The starting design was a 63-residue minibinder that laid its first helix across the regulatory protein RecX from Alistipes.

Target sequence: MAKLTKRISGNETAFPRREKAAKTPEQAFRLLMNLCAKSEKCTSDARKALYRWGVDPSAHESIIRKLTEQKFIDDTRYAAAYVREKATLSRWGSYKIRSGLRTKQISEETIAEAVAQLDAHDMSGKLEEQLRRKMRTVKAKNSYDLRTKLLRYGAGLGFDFSEVNDLVERLVQHTDSVSDDF

Starting design: MRRVRETFKVDSEEEFEAQAINLIRIYKRERERERERGDKEPVLYEIILKLIGENYLLNFILN

Computed backbone of the complex, before any changes:
């Protein structure tokens, strides 16, 4: 005997939810075509949608191939756009950008090509700017705590630990020579 | 917009419209990349691209 309580008269439990009908391959292609035309998508985005929509698994590869042949999807184009967006708007370093693209199941070769377009000098300058801004707002008990917080911050943006460390040492060492409150 | 089989297969008006939207989006991003590099300054080309986009949107709404 069910114990209390969910009220059977509560509607949803009294009437099983009807599963949505699966989309046919043709319905799915039309929907993906229109979605991809308006916003950059990668092949894994399309595969997830096909799975979610219940499309016959035997049709998935042909749908992806047709979208790709018609240039609605292109993982190389997707990765290049992703890299530019994350580096310029989100101020991410290469490690975080690579990790995001791996989550999208983009091949390592395609990731390497996309990230190779980043200028290392520009990226280093962006990192230094972010660290200087963080220094103005971070509260730290001593210079060791400051270094740790800045290292965690720069690494969290996805920059190489060695690069972050070199910059943090330079920035904090300059602060120590001016004021030694620790 | 032409129906060009060797570049894009277009079977219906819906497919034609989606391809035009897709190509305009891709073209605009490529122009933005070129502007970031400072390589090209053809103001006329950017004006033409904008007019094509606006005319396509107008035709899409009206037709």
């Amino acid at each position: 005997m069910a114990k209390l309580t969910k009220r059977i008269s509560g509607n949803e439990t009294a009437f099983p939810r009807r599963e949505k009908a699966a989309k046919t391959p043709e319905q799915a292609f039309r929907l993906l075509m229109n979605l991809c035309a308006k916003s950059e998508k990668c092949t894994s985005d399309a595969r997830k949608a096909l799975y979610r929509w219940g499309v016959d698994p035997s049709a998935h590869e042909s749908i992806i191939r047709k979208l790709t042949e018609q240039k609605f999807i292109d993982d190389t184009r997707y990765a290049a756009a992703y890299v530019r967006e994350k580096a310029t708007l989100s101020r991410w370093g290469s490690y975080k950008i690579r990790s995001g693209l791996r989550t999208k199941q983009i091949s390592e070769e395609t990731i390497a090509e996309a990230v190779a377009q980043l200028d290392a000098h520009d990226m280093s300058g962006k990192l230094e700017e972010q660290l200087r801004r963080k220094m103005r707002t971070v509260k730290a008990k001593n210079s060791y705590d400051l270094r740790t917080k800045l290292l965690r911050y720069g690494a969290g943006l996805g920059f190489d630990f060695s690069e972050v460390n070199d910059l943090v040492e330079r920035l904090v060492q300059h602060t120590d020579s001016v004021s030694d409150d620790f | 917009m032409r129906r060009v089989r060797e570049t894009f297969k277009v079977d219906s008006e819906e497919e034609f419209e989606a391809q035009a939207i897709n190509l305009i989006r891709i073209y605009k991003r490529e122009r933005e990349r070129e502007r970031e590099r400072g390589d090209k300054e053809p103001v006329l080309y950017e004006i033409i691209l904008k007019l094509i986009g606006e005319n396509y949107l107008l035709n899409f709404i009206l037709n």

At one end of that helix, the binder's Glu14 formed a salt bridge with the target's Arg30. In the middle, Ala18, Ile21 and Asn22 covered a nonpolar patch made of the target's Met33, Ala37 and Phe72. Farther along, Arg25, Arg29 and Arg33 faced a mixture of charges: the target's Glu40, Arg77 and Arg84. The structures here are models, and every effect on binding is a prediction drawn from them, not a measurement.

## Candidate 1: positions 33 and 59

The first candidate combined p.Arg33Gly and p.Asn59Val. Arg33 had rested against the target's Arg84, while Asn59, on the binder's third strand, had no lasting contact. In this variant, the predicted bond with the target was far stronger than in the starting design, and both mutations were kept.

Neither new residue engaged the target, though the binder's Glu6 settled against the target's Lys71. Removing a positive charge beside Arg84 plausibly relieved repulsion, but Val59 may also have contributed.

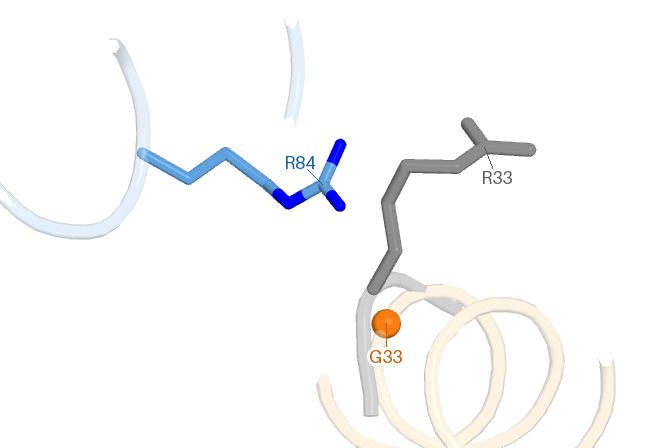
The p.Arg33Gly site near the target's Arg84, with the old side chain in gray, the new one in orange and target residues in blue. The close-ups each come from a single predicted structure, whose polar contacts are dashed; a bond that most other predictions lack is treated as absent in the text.

## Candidate 2: positions 22 and 26

Next came p.Asn22Tyr with p.Ile26Val. Asn22 had touched the target's Ala37 and Phe72 and hydrogen-bonded to its backbone at Lys71. Ile26 had leaned on the target's Arg77. The models pointed to severely impaired binding.

No reliable binding arrangement emerged. Tyrosine may be too long to reproduce asparagine's backbone bond, and valine offers less packing surface than isoleucine.

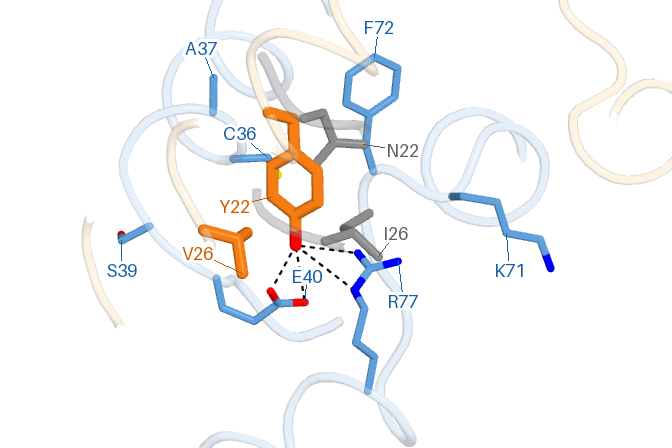
The p.Asn22Tyr and p.Ile26Val sites with the target's Ala37, Lys71, Phe72 and Arg77.

## Candidate 3: positions 8 and 25

This candidate paired p.Phe8Tyr with p.Arg25Tyr. Phe8, on the first strand, had lain against the target's Gln70 and Lys71. Arg25 had hydrogen-bonded to the target's backbone at Cys36 and Ala37 and formed a salt bridge with its Glu40. With these swaps, the design ended up a much weaker binder in the prediction.

Its position on the target was uncertain. Tyrosine cannot supply arginine's charge or its fan of hydrogen-bond donors, a likely cost, although the added hydroxyl at position 8 could also matter.

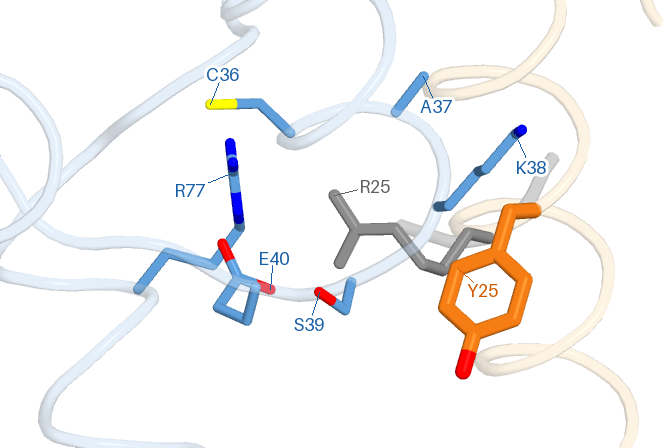
The p.Arg25Tyr variant overlaid on the earlier design's pose, near the target's Cys36, Ala37 and Glu40.

## Candidate 4: positions 30 and 33

The mutations p.Glu30Asn and p.Gly33Phe changed helix residues that had no persistent target contact. For this variant, predicted binding improved, and it became the best design so far.

Asn30 stayed clear of the target, and Phe33 only grazed its Arg84. Elsewhere, the binder's Lys9 gained a backbone hydrogen bond to the target's Gln70, and Asp11 a salt bridge to its Lys66. Replacing glycine may have steadied the helix without restoring a positive charge, but the two mutations were not tested separately.

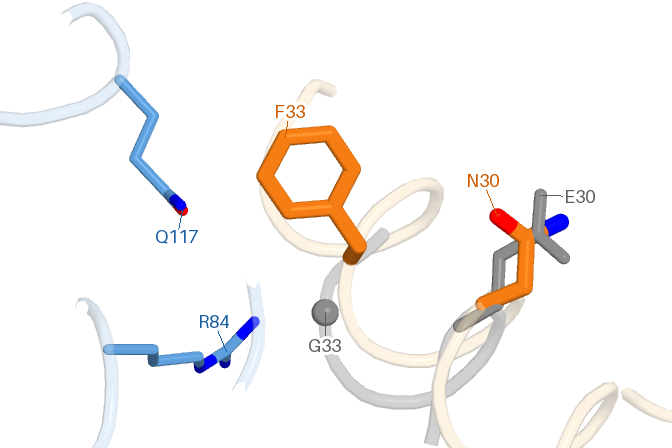
The p.Gly33Phe and p.Glu30Asn sites with the target's Arg84 and Gln117.

## Candidate 5: positions 18 and 26

Here p.Ala18Leu joined p.Ile26Val. Ala18 had nestled against the target's Met33 and Phe72, and Ile26 against its Arg77. The modelled bond with the target was far weaker than in the best design so far.

Val26 still reached Arg77, but Leu18 traded Phe72 for the target's Asn34. The binder's Glu14 lost its hold on Met33 and Asn34, and Lys9 lost its backbone bond. The larger side chain seems to have crowded its neighbor out.

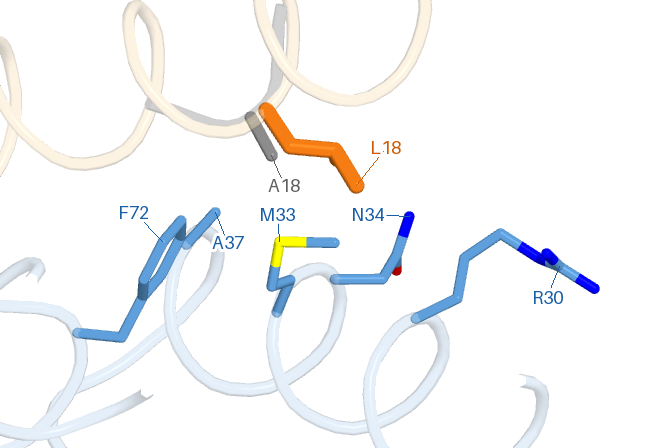
The p.Ala18Leu site among the target's Met33, Asn34 and Phe72.

## Candidate 6: positions 6 and 19

This candidate carried p.Glu6Asp and p.Gln19Glu. Glu6 had formed a salt bridge with the target's Lys71. Gln19 had touched the target's Phe72 and hydrogen-bonded to its Gln70, including the backbone. The calculation indicated sharply impaired binding.

The complex could not be modelled with confidence. Aspartate has a shorter reach than glutamate, and glutamate lacks the amide that lets glutamine donate a hydrogen bond to a backbone carbonyl. Either could have hurt.

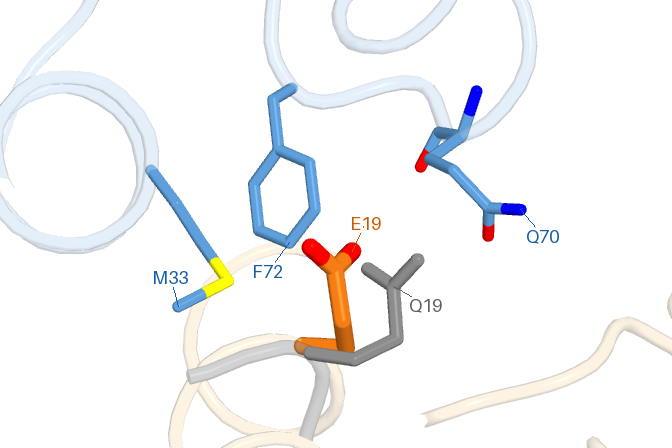
The p.Gln19Glu variant overlaid on the earlier design's pose, beside the target's Met33, Gln70 and Phe72.

## Candidate 7: positions 22 and 26

The pair p.Asn22Tyr and p.Ile26Val returned, now in the design carrying Asn30 and Phe33. Asn22 still met the target's Ala37, Lys71 and Phe72, and Ile26 its Arg77. The swaps left a far weaker predicted binder.

Again there was no dependable pose, so the changes farther along the helix apparently could not compensate.

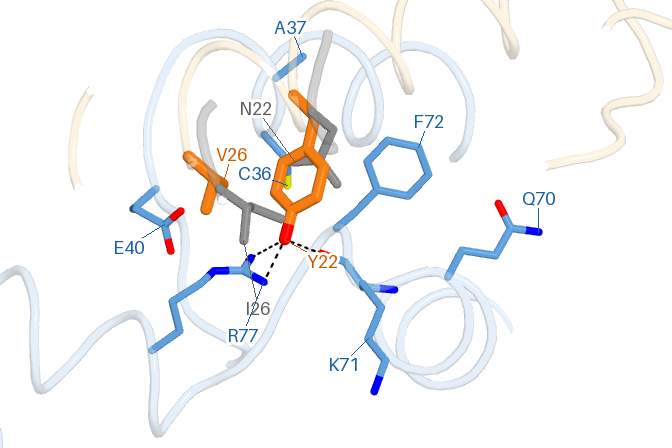
The p.Asn22Tyr and p.Ile26Val sites near the target's Ala37, Lys71, Phe72 and Arg77.

## Candidate 8: positions 18 and 36

The next mutations were p.Ala18Ile and p.Glu36Gln. Ala18 had sat on the target's Met33 and Phe72, while Glu36 had formed a salt bridge with its Arg84. For this variant, binding was expected to deteriorate.

Ile18 kept both partners and added the target's Asn34, but Glu14 again lost Met33 and Asn34. Neutral Gln36 let go of Arg84. Crowding and the missing charge pair are both reasonable explanations.

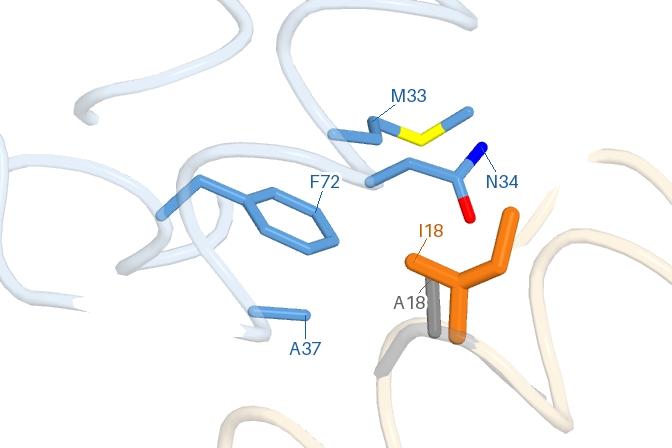
The p.Ala18Ile site with the target's Met33, Asn34, Ala37 and Phe72.

## Candidate 9: positions 9 and 22

This candidate combined p.Lys9Ser and p.Asn22Arg. Lys9 had made a backbone hydrogen bond to the target's Gln70, and Asn22 had bonded to the target's Lys71 backbone while touching Ala37 and Phe72. The computed bond with the target was much weaker than in the best design so far.

No convincing placement was found. Serine can in principle keep a backbone bond, so suspicion falls more on arginine, which, like tyrosine, is much larger than asparagine.

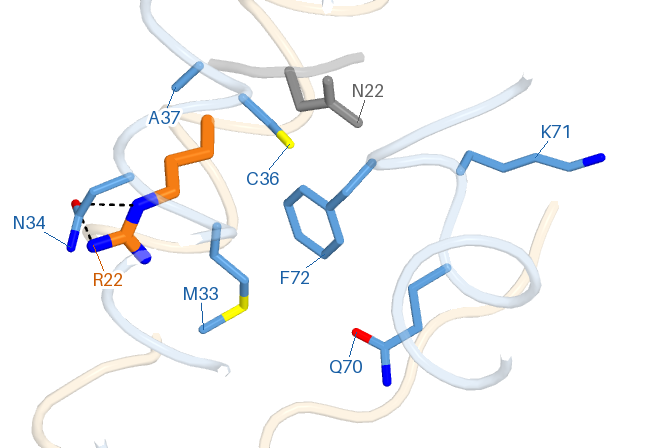
The p.Asn22Arg site with the target's Ala37, Lys71 and Phe72.

## Candidate 10: positions 6 and 18

Here p.Glu6Asn replaced the partner of the target's Lys71, and p.Ala18Gln replaced the small residue on its Met33 and Phe72. Modelling gave greatly impaired binding.

The binder adopted a different pose, with Asn6 hydrogen-bonded to the target's Gln70 and Gln18 out of contact. A longer, polar side chain probably suited the tight nonpolar spot poorly, and asparagine could not preserve the salt bridge.

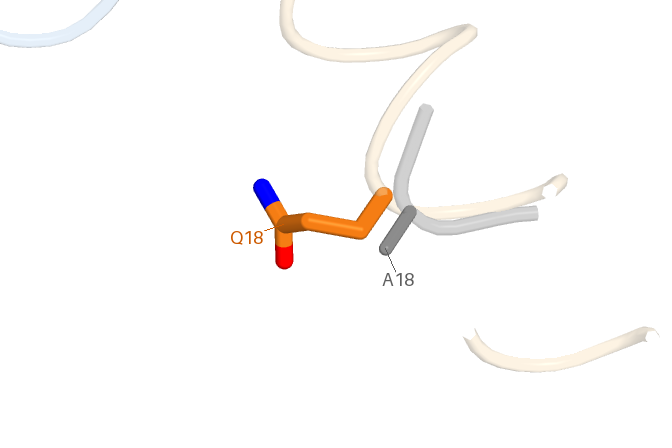
The p.Ala18Gln site, with the earlier binder superimposed on the variant's pose and no target residue near enough to draw.

## Candidate 11: positions 25 and 27

Next were p.Arg25Met and p.Tyr27Asp. Arg25 had held the target's Glu40 and its backbone at Cys36 and Ala37, while Tyr27 had just brushed its Lys71. With these substitutions, the design came out a far weaker binder in the models.

Met25 only skimmed Ala37, Asp27 made no lasting contact, and Glu6 lost its salt bridge to Lys71. Together with the tyrosine variant, this suggests that position 25 needs arginine's polar tip as well as its length.

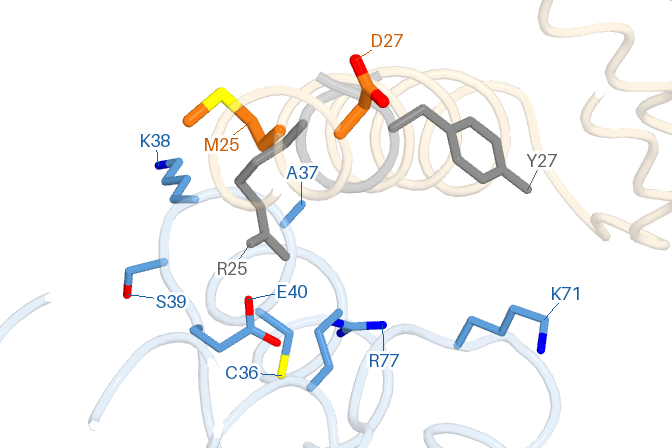
The p.Arg25Met and p.Tyr27Asp sites with the target's Cys36, Ala37, Glu40 and Lys71.

## Candidate 12: positions 18 and 29

This candidate paired p.Ala18Val with p.Arg29Asn. Ala18 had contacted the target's Met33 and Phe72, and Arg29 by now only lightly touched its Ala81. Predicted binding deteriorated sharply.

Asn29 lost that light contact. Val18 kept alanine's partners and reached the target's Asn34, once more at the expense of Glu14's contacts with Met33 and Asn34. Even valine appeared too bulky here.

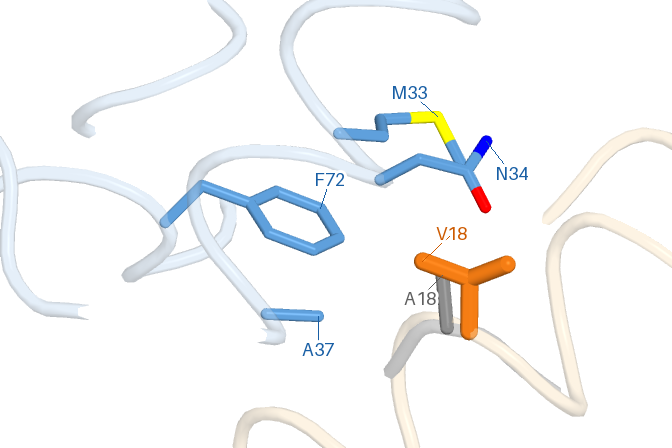
The p.Ala18Val site beside the target's Met33, Asn34 and Phe72.

## Candidate 13: positions 20, 46 and 55

The mutations p.Ala20Val, p.Glu46Thr and p.Asn55Asp fell on the first helix, second strand and third strand, respectively. None of the old residues had steadily touched the target. The predicted bond with the target was stronger than in the best design so far, and all three were carried forward.

The new residues also stayed off the target, so contacts do not explain the gain. An effect on the binder's own fold is possible, since threonine, for example, suits strands.

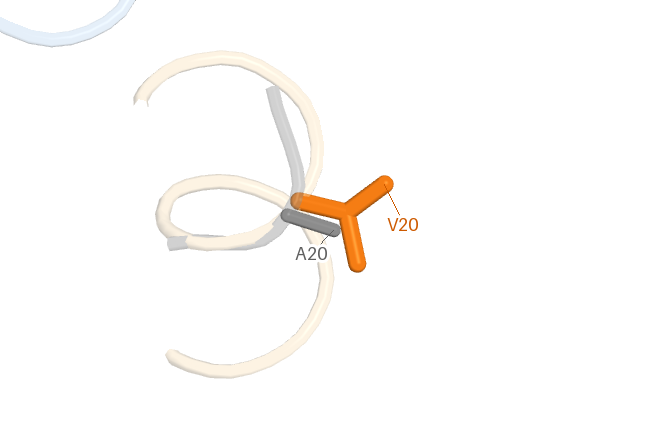
The p.Ala20Val site, with no target residue near enough to draw.

## Candidate 14: positions 22 and 48

This time p.Asn22Tyr came with p.Ile48Thr. Asn22 had its usual contacts with the target's Ala37, Phe72 and Lys71 backbone, while Ile48, on the second strand, had none. The models reported heavily impaired binding.

Tyr22 spread onto the target's Met33 and hydrogen-bonded to its Asn34, but gave up the Lys71 bond. The binder shifted, Glu14 lost Met33 and Asn34, and Ala18 left Phe72. With Ile26 intact, this strengthened the case against a large residue at position 22, although Thr48 might have disturbed the fold.

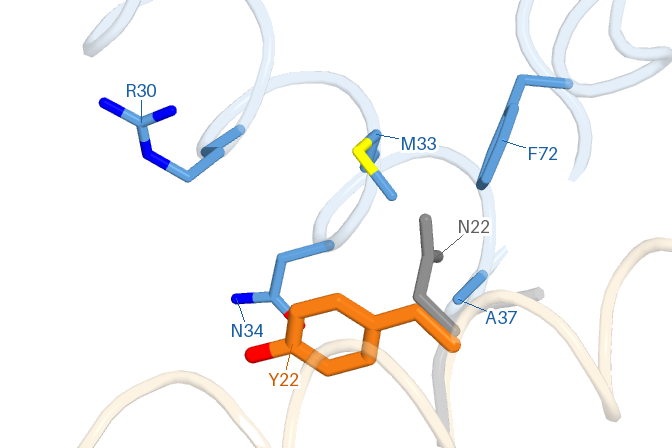
The p.Asn22Tyr site near the target's Met33, Asn34, Ala37 and Phe72, with the earlier binder superimposed on the variant's pose.

## Candidate 15: positions 18, 26 and 27

Here p.Ala18Leu, p.Ile26Val and p.Tyr27Leu came together. Ala18 had touched the target's Met33 and Phe72, Ile26 its Lys71 and Arg77, and Tyr27, faintly, its Lys71. The swaps produced a much weaker predicted binder.

Leu18 reached the target's Asn34, and Glu14 again lost Met33 and Asn34. Val26, Leu27 and Glu6 all lost their links to Lys71. The design probably suffered both from crowding at position 18 and from a looser grip on that lysine.

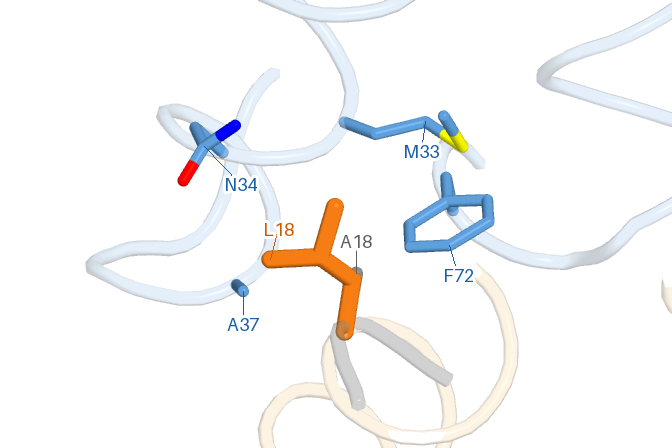
The p.Ala18Leu site with the target's Met33, Asn34, Ala37 and Phe72.

## Candidate 16: positions 18, 22 and 26

The mutations p.Ala18Leu, p.Asn22Tyr and p.Ile26Val changed successive helix turns, which had covered the target's Met33, Ala37, Lys71, Phe72 and Arg77. For this variant, binding was predicted to deteriorate greatly.

The models settled on no trustworthy arrangement. Enlarging both positions 18 and 22 may have kept the helix from lying close to the target.

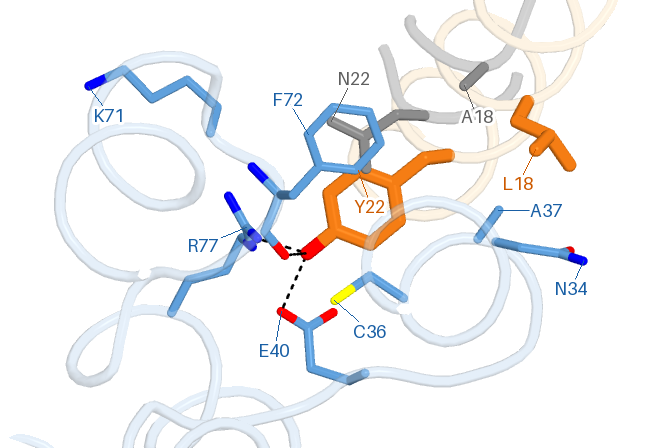
The p.Asn22Tyr and p.Ala18Leu sites near the target's Asn34, Ala37, Lys71 and Phe72.

## Candidate 17: positions 22 and 26

The pair p.Asn22Tyr and p.Ile26Val was applied to the design carrying Val20, Thr46 and Asp55. Asn22 had contacted the target's Ala37, Lys71 and Phe72, and Ile26 its Lys71 and Arg77. The modelled bond with the target was far weaker than in the best design so far.

The pose was again unresolved, consistent with a poor fit at position 22. The cost of Val26 alone remained unknown.

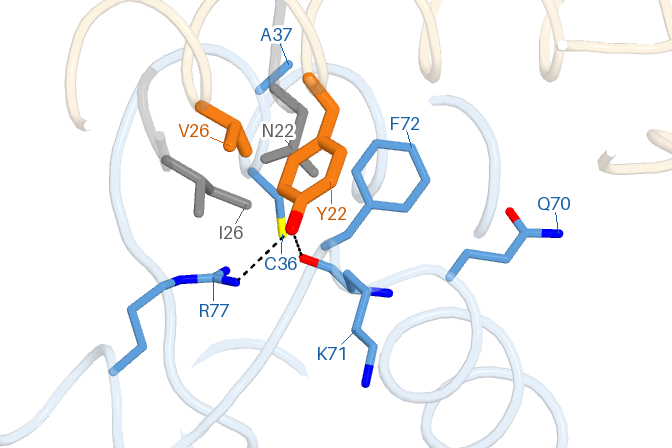
The p.Asn22Tyr and p.Ile26Val sites beside the target's Ala37, Lys71, Phe72 and Arg77.

## What the target wants

The best design overall was candidate 13, with a confidently modelled interface and far better predicted binding than the start. It carried p.Ala20Val, p.Glu30Asn, p.Arg33Phe, p.Glu46Thr, p.Asn55Asp and p.Asn59Val. Of these, only Phe33 touched the target, at Gln117.

Final design: MRRVRETFKVDSEEEFEAQVINLIRIYKRNREFERERGDKEPVLYTIILKLIGEDYLLVFILN

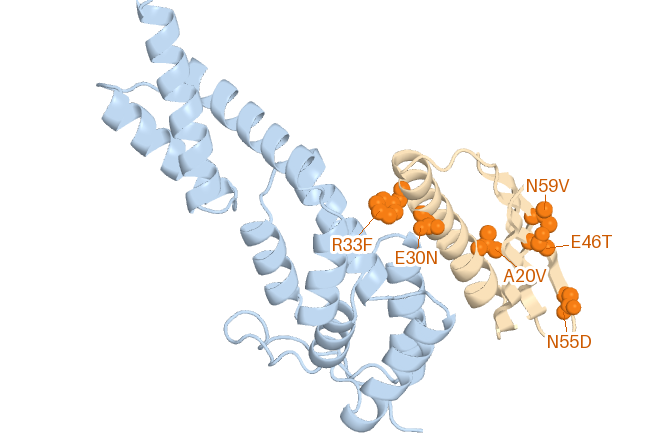
The final complex, with the target in pale blue, the binder in pale orange and side chains that differ from the start as orange spheres.

The predictions favor compact residues at the center of the helix: alanine at binder position 18 against the target's Met33 and Phe72, and asparagine at 22 to reach the target's Lys71 backbone. Around them, they favor keeping Gln19 to bond with the target's Gln70, Arg25 for its Glu40 and nearby backbone, and nonpolar Phe8, Ile21 and Ile26 for packing. At the edges, the binder's acidic Glu6, Asp11, Glu14 and Glu36 paired with the target's Lys71, Lys66, Arg30 and Arg84, respectively.

The models argue against extra bulk at positions 18 and 22, against replacing Arg25 with a neutral residue, and probably against a positive charge at 33 beside the target's Arg84. Because mutations always came in groups, these preferences are inferences, best supported where a pattern recurred. Every predicted gain left the central contact residues in place and came from changes at the rim or away from the interface.